Interviewer: The target is a type II toxin-antitoxin system RelE/ParE family toxin from unclassified Candidatus Omnitrophota.

Target sequence: MARHLVSTEKFRRAYRRLSASNQQLVEKALEQLGGYLKTGLAPVGLGITKLAPGVFEVRAGLDVRIVYVEEGPRCFLALLGDHDEVRRFLKRQ

Starting nanobody, numbered sequentially: QVQLQESGGGSVQPGGSLTLSCAASGYTSDIWNWGWFRQAPGKENEGVAAIIVIIEKATYADSVKGRFTISRDNAKDTVYLRMNSLKPEDTAIYYCASTSGYRRSSEDFDYWGQGTQVTVSS

Here is the predicted structure of the unmutated complex.
Amino acid sequence: MARHLVSTEKFRRAYRRLSASNQQLVEKALEQLGGYLKTGLAPVGLGITKLAPGVFEVRAGLDVRIVYVEEGPRCFLALLGDHDEVRRFLKRQ
Amino acid sequence: QVQLQESGGGSVQPGGSLTLSCAASGYTSDIWNWGWFRQAPGKENEGVAAIIVIIEKATYADSVKGRFTISRDNAKDTVYLRMNSLKPEDTAIYYCASTSGYRRSSEDFDYWGQGTQVTVSS
Repeated sequence: MARHLVSTEKFRRAYRRLSASNQQLVEKALEQLGGYLKTGLAPVGLGITKLAPGVFEVRAGLDVRIVYVEEGPRCFLALLGDHDEVRRFLKRQ
Repeated sequence: QVQLQESGGGSVQPGGSLTLSCAASGYTSDIWNWGWFRQAPGKENEGVAAIIVIIEKATYADSVKGRFTISRDNAKDTVYLRMNSLKPEDTAIYYCASTSGYRRSSEDFDYWGQGTQVTVSS
């Protein structure tokens, strides 16, 4: 079953605060991730790490990470942040 | 499997304003880049404005920047083009278009509406 990304206001606010170069890295990562979720085929270079049941991370850049949460076919963009922000997100489980 | 339907075209005087609407139906979760193109008589089709839906990033052609605003209503699967300070050179058939999957190039749009006429004349 095809999965799809669902945006959040928190994710969009974090995106708007990024530099232009990091915004481009996130855009590329979202394109690759969206394609993977739709087809099940990950392009070369797209690294997806399982952080917890139903919780995954994609590295968009050196210190730029995307966390998404799967709920059926919906994959919610839960966090856009650095390593420390991802660690804090996970502690709230 | 996306259908697009434009509305809101018409005739206005120079300096006037007009808002176009584009309603999407079908598998709308497949829409990533959504925007407006136009074709004036004797000219090639050109991109006017687009929004990358997942991050709500708008881009504009230089000729309309500052005058036109694209926006989207999540609840209604509808995108709008607010056109202010209209000029005779804005006269064209305006087409709504969208991609399947993330695409930044205006030449890779997969779904198209039938177009709506905008006429700016004194």

Designer: All structures and effects on binding here are computed predictions, not measurements.

Interviewer: What does Y102S do in the nanobody's CDR3?

Designer: It is predicted to be harmful. The tyrosine packs against target E31, and with serine the model cannot place the nanobody confidently. The ring may supply support that this design needs.

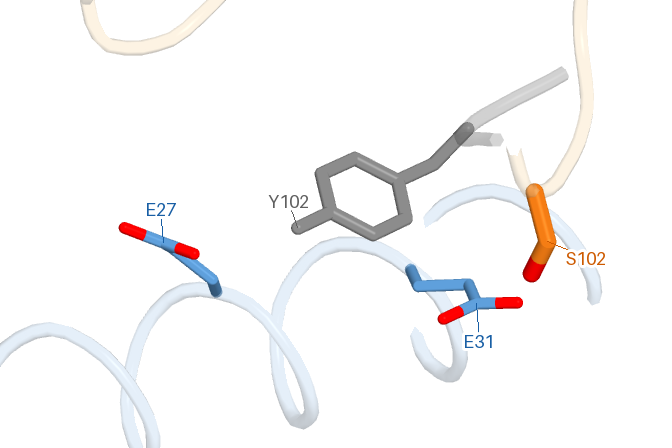
Y102S overlaid on the earlier pose near target E27 and E31, with the old side chain gray, the new one orange and target residues blue. Dashes in these pictures mark polar contacts in a single prediction; a bond that most other predictions lack is treated as absent in the text.

Interviewer: And Y27L, in CDR1?

Designer: It scores below the starting design and leaves the pose uncertain. The tyrosine has no steady contact with the target, so the contacts don't explain this.

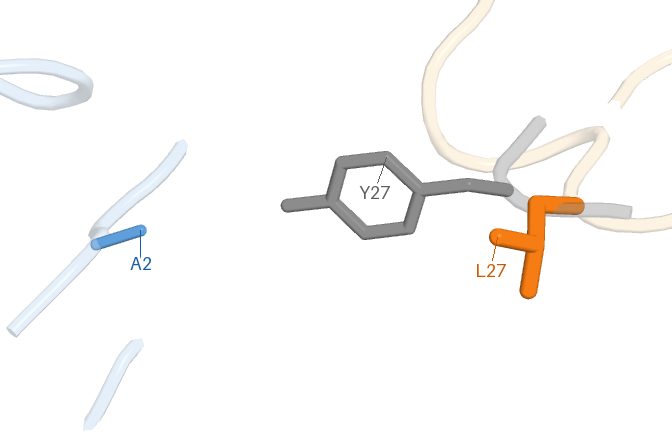
Y27L near target A2.

Interviewer: What about Y102N?

Designer: Predicted binding is reduced, again without a reliable pose. Like serine, asparagine is small and polar, and probably cannot replace the ring against target E31.

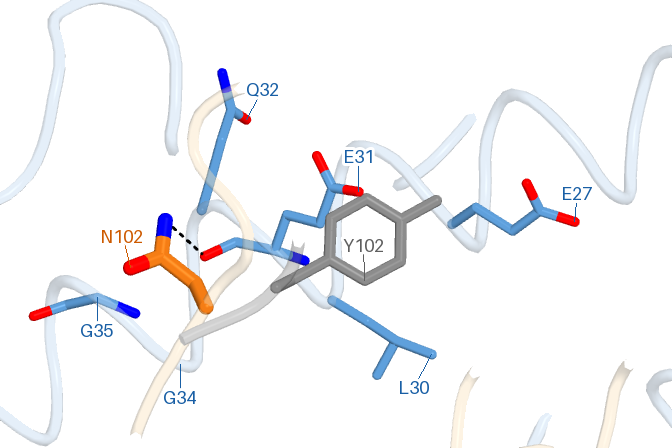
Y102N with target E27, L30, E31, Q32, G34 and G35.

Interviewer: How does I55F fare in CDR2?

Designer: It is predicted to destabilize the complex greatly. Isoleucine packs against target Y15 and E27, while the mutant has no clear binding position. Phenylalanine is also hydrophobic, but its broad ring may not fit between those helical residues.

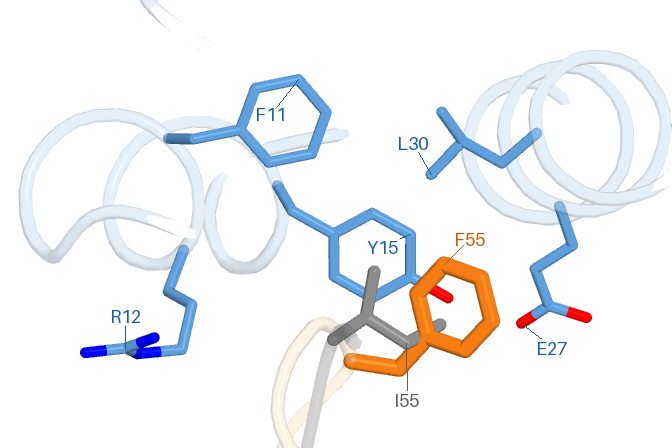
I55F with target F11, R12, Y15, E27 and L30.

Interviewer: What happens with G101Y in CDR3?

Designer: Predicted affinity is much higher, and this mutant becomes the current lead. Glycine makes no steady contact, whereas tyrosine packs against target L5, E31 and G34. Because G34 has no side chain, it plausibly leaves room for a ring to lie against the helix. Binder W32 and I52 also gain packing against target E27.

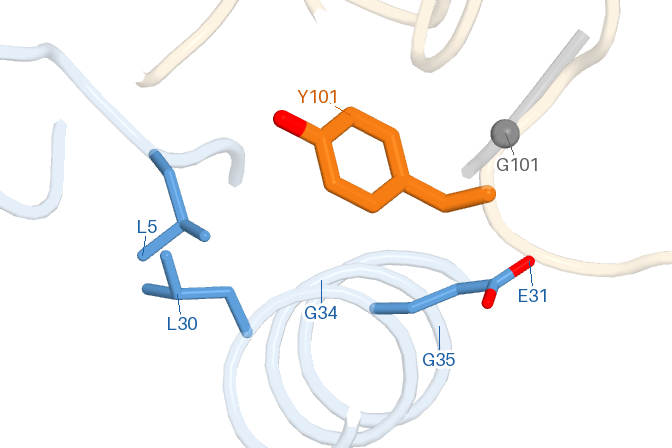
G101Y with target L5, L30, E31, G34 and G35.

Interviewer: On that background, what about I54D in CDR2?

Designer: It scores far below the current lead, with no dependable pose. In the starting complex, isoleucine packs against target L5, V6, S7 and L77, and makes a backbone hydrogen bond to S7. Burying a charge on that largely nonpolar patch is probably costly.

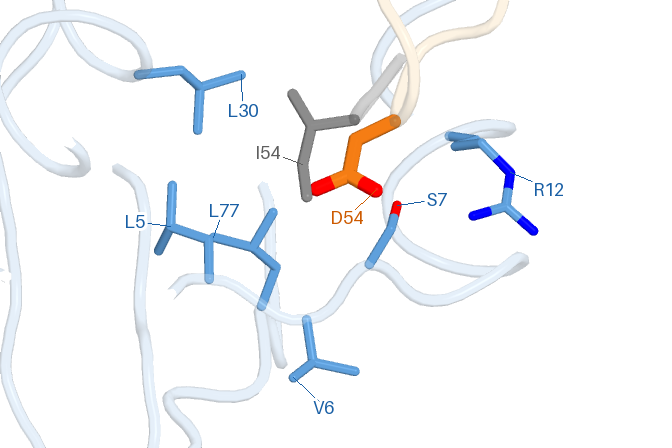
I54D overlaid on the earlier pose, with target L5, V6, S7, R12, L30 and L77.

Interviewer: And Y27K?

Designer: Predicted binding is sharply reduced. The tyrosine only brushes target A2 and K38, and lysine makes no steady contact. Such light contacts hardly explain the drop. Since leucine also fares poorly, the tyrosine may help shape CDR1.

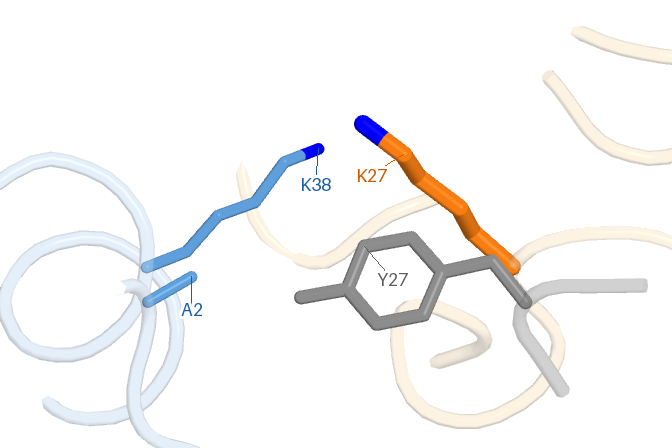
Y27K near target A2 and K38.

Interviewer: What do S29Y, I54V and R103V do together?

Designer: They are predicted to be helpful, and all carry into the current lead. In CDR1, Y29 packs against target H4, as serine does. V54 keeps its packing and backbone hydrogen bond with target S7 but gives up L5, V6 and L77. In CDR3, arginine only grazes target E31, while V103 packs against target P43, a suitable nonpolar partner. Binder Y101 also gains a backbone hydrogen bond to target K38. No single mutation can take the credit.

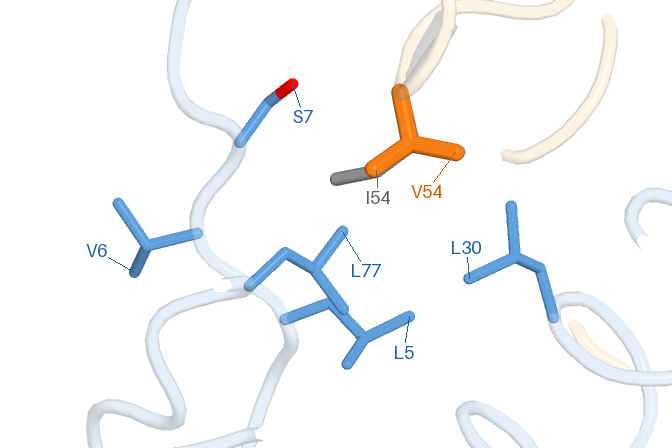
I54V with target L5, V6, S7, L30 and L77.

Interviewer: How about W32N, V54D and Y102R?

Designer: This mutant is predicted to be very harmful, and its placement is unreliable. It replaces the CDR1 tryptophan that covers target E27, L30 and E31, the valine against S7, and a tyrosine that now just skims E31, Q32 and G35. Aspartate at 54 is unfavorable alone, so it may be enough to explain the result.

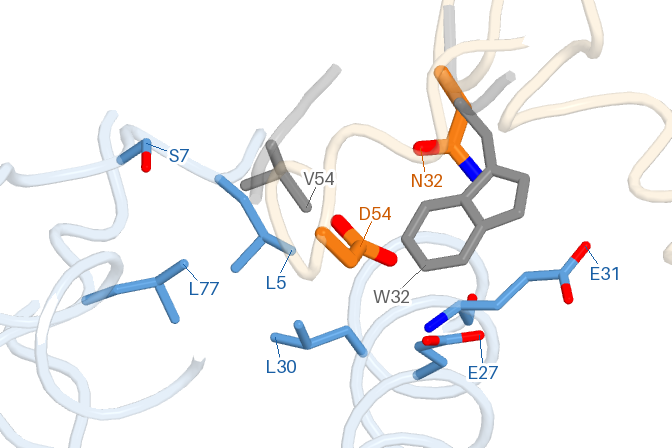
V54D and W32N overlaid on the earlier pose, with target L5, S7, E27, L30, E31 and L77.

Interviewer: What does I52H do in CDR2?

Designer: Predicted affinity is far lower, and no convincing pose emerges. Isoleucine packs against target E27. A flat, polar histidine may fit poorly there, or disturb the neighboring salt bridge between binder K57 and E27.

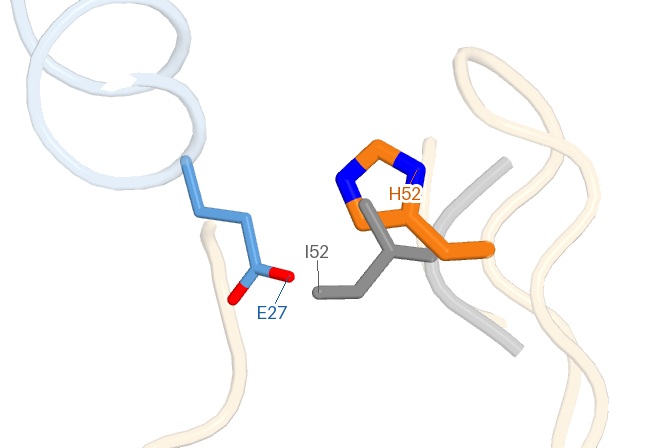
I52H beside target E27.

Interviewer: What about Y102S on the current lead?

Designer: Here it is predicted to stabilize the complex, and it is kept. Both side chains only graze target E31, Q32 and G35. The gains lie elsewhere: binder I55 packs against target F11, binder K57 packs against target Y15, and binder V103 makes a backbone hydrogen bond to target Q32. With Y101 now against the helix, the ring at 102 may be dispensable, letting the loops settle better. That would explain why the same mutation scores poorly in the starting design.

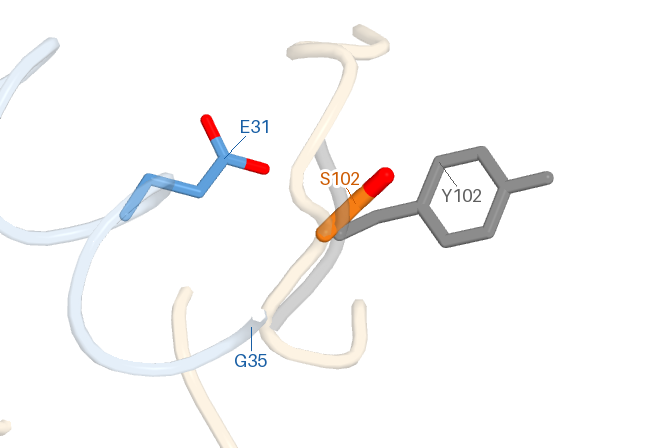
Y102S with target E31 and G35.

Interviewer: And W32F, V54I and S100L together?

Designer: They score well below the current lead, leaving the pose in doubt. They shrink the ring on target E27, L30 and E31, restore isoleucine beside S7, and enlarge a CDR3 serine lying lightly against E31 and K38. Isoleucine is tolerated in earlier designs, which casts suspicion on the other changes without separating them.

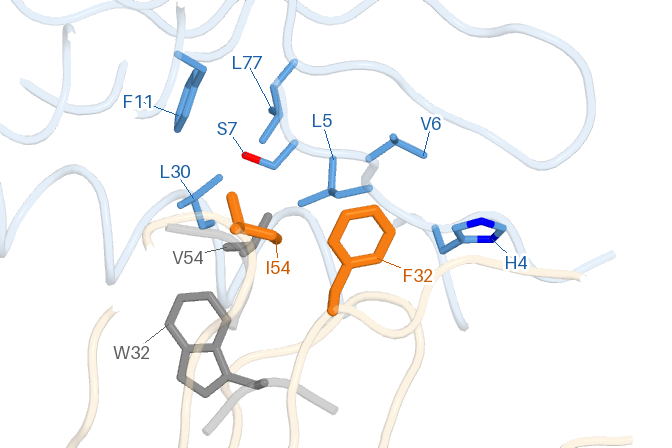
V54I and W32F with target H4, L5, V6, S7, F11, L30 and L77.

Interviewer: What does W32Q do alone?

Designer: It is predicted to be strongly harmful, with no trustworthy placement. This isolates the tryptophan. Its broad ring system covers target L30 and probably the nonpolar stems of E27 and E31, which a slim, polar glutamine is unlikely to match.

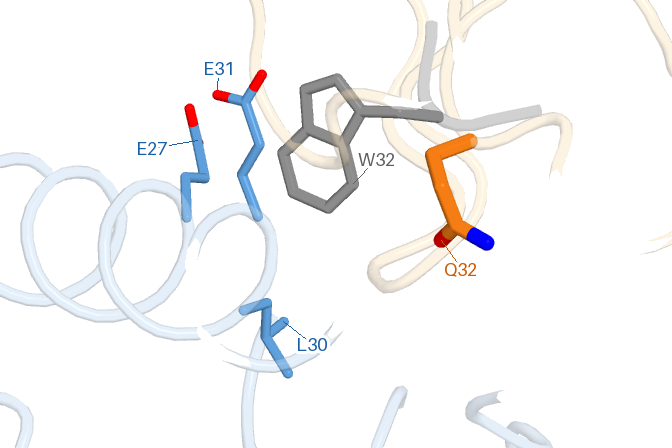
W32Q overlaid on the earlier pose, with target E27, L30 and E31.

Interviewer: How do D30W, W32Y and Y101N fare?

Designer: Predicted binding is greatly reduced, and the model settles on no firm pose. Binder D30, in CDR1, gives up the charge for its salt bridge with target K38. Position 32 gets a smaller ring, and 101 loses the ring lying on target L5, L30, E31 and G34. Any of these could matter.

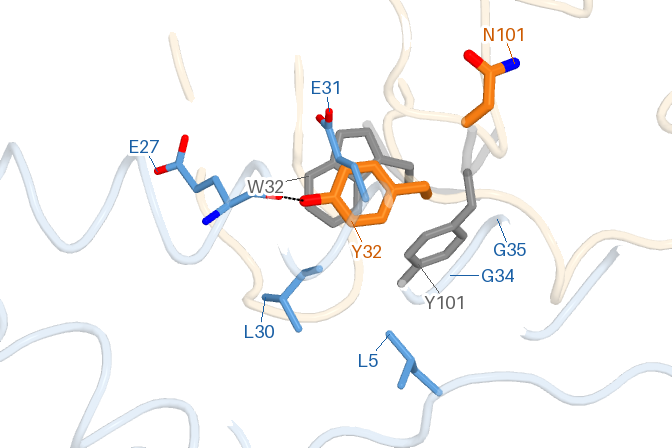
Y101N and W32Y with target L5, E27, L30, E31, G34 and G35.

Interviewer: What about S105G in CDR3?

Designer: It is predicted to be harmless, scoring about level with the current lead, which keeps its serine. That serine hydrogen-bonds to target E31, while glycine makes only glancing contact. The bond seems to add little, perhaps because water can replace it.

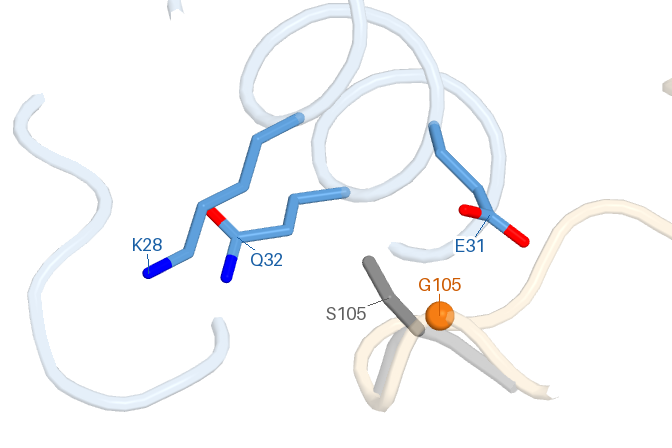
S105G with target K28, E31 and Q32.

Interviewer: And Y27H, V54S and Y101N?

Designer: They are predicted to destabilize the complex severely, and the pose is unresolved. Binder Y27 only brushes target A2, R3 and H4, but V54 packs against S7 and Y101 against the helix. Small polar replacements probably weaken that packing, though the blame cannot be divided.

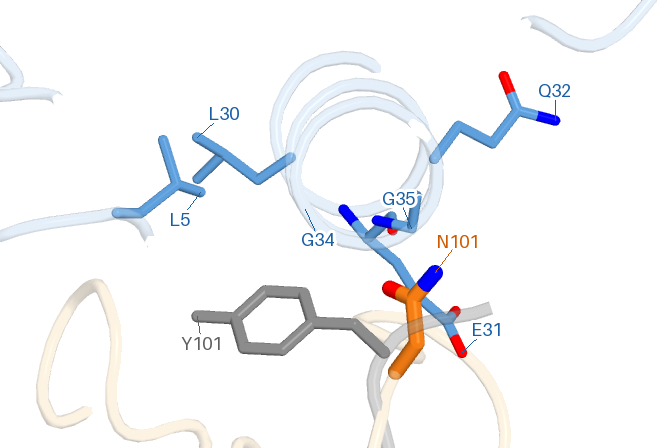
Y101N overlaid on the earlier pose, with target L5, L30, E31, Q32, G34 and G35.

Interviewer: What happens with W32L, K57R and S102A?

Designer: Predicted affinity is much lower, with no assured pose. Arginine keeps the charge of CDR2's K57, which packs against target Y15 and pairs with E27, but changes its shape. S102 has only light contacts to lose. Losing tryptophan from target E27, L30 and E31 is a likely cause, though it isn't isolated here.

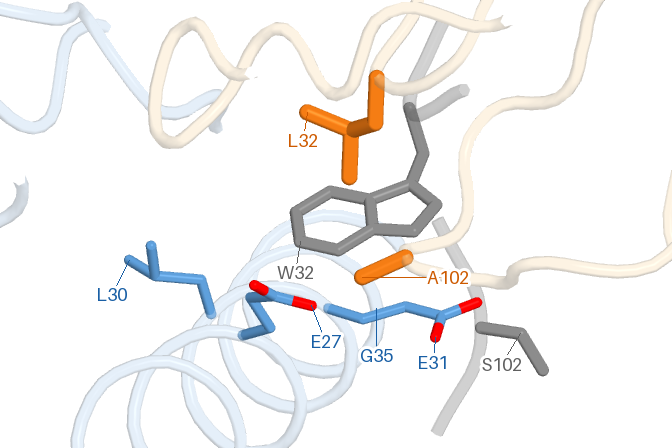
W32L and S102A overlaid on the earlier pose, with target E27, L30, E31 and G35.

Interviewer: How about Y29S, W32F and Y101A?

Designer: This mutant scores far below the current lead. S29 still packs against target H4. F32 retains target L30 and E31 but loses E27, and binder K57 also stops packing against E27. A101 keeps target G34 and the backbone hydrogen bond to K38, but loses L5, L30 and E31. Binder S102 gains a backbone-to-backbone hydrogen bond with target E31, which apparently cannot offset the lost packing.

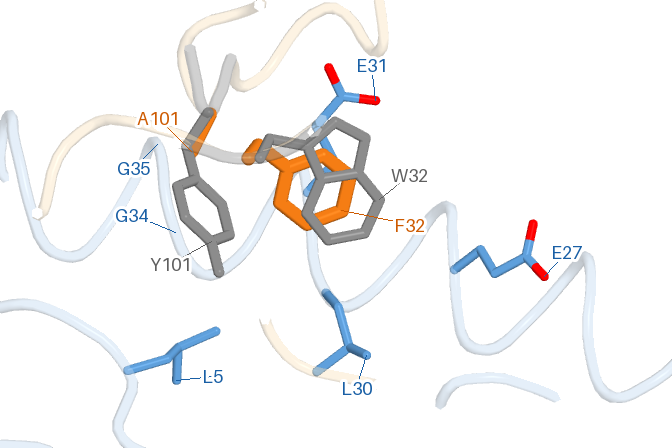
Y101A and W32F with target L5, E27, L30, E31, G34 and G35.

Interviewer: Which design is best overall?

Designer: The one carrying S29Y, I54V, G101Y, Y102S and R103V. It scores far above the starting design and has a confidently predicted interface.

Its sequence: QVQLQESGGGSVQPGGSLTLSCAASGYTYDIWNWGWFRQAPGKENEGVAAIIVVIEKATYADSVKGRFTISRDNAKDTVYLRMNSLKPEDTAIYYCASTSYSVRSSEDFDYWGQGTQVTVSS

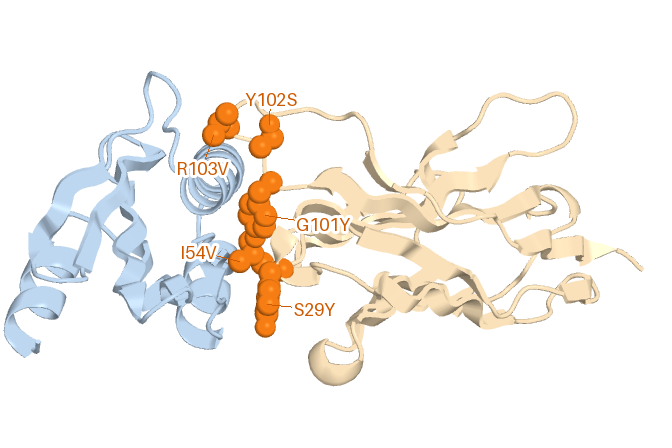
The final complex, with the target pale blue, the binder pale orange and side chains that differ from the start as orange spheres.

Interviewer: What does this target want from a binder?

Designer: The predictions favor large aromatics against the target helix spanning E27 to G34: tryptophan at binder position 32, and tyrosine at 101, which also reaches target L5. In CDR2 they favor branched hydrophobic side chains, with isoleucine at 52 and 55, and valine or isoleucine at 54 beside target S7.

The modelled interface also pairs binder D30 with target K38, E56 with target R12, and K57 with target E27, though none of these is tested alone. Y29 and V103 pack against target H4 and P43. Serine is favored at 102 only in the later background containing Y101, and the hydrogen bond from binder S105 appears optional.

The predictions argue against shrinking binder W32 or Y101, putting aspartate at 54, histidine at 52 or phenylalanine at 55, and replacing Y27, despite how little it touches the target.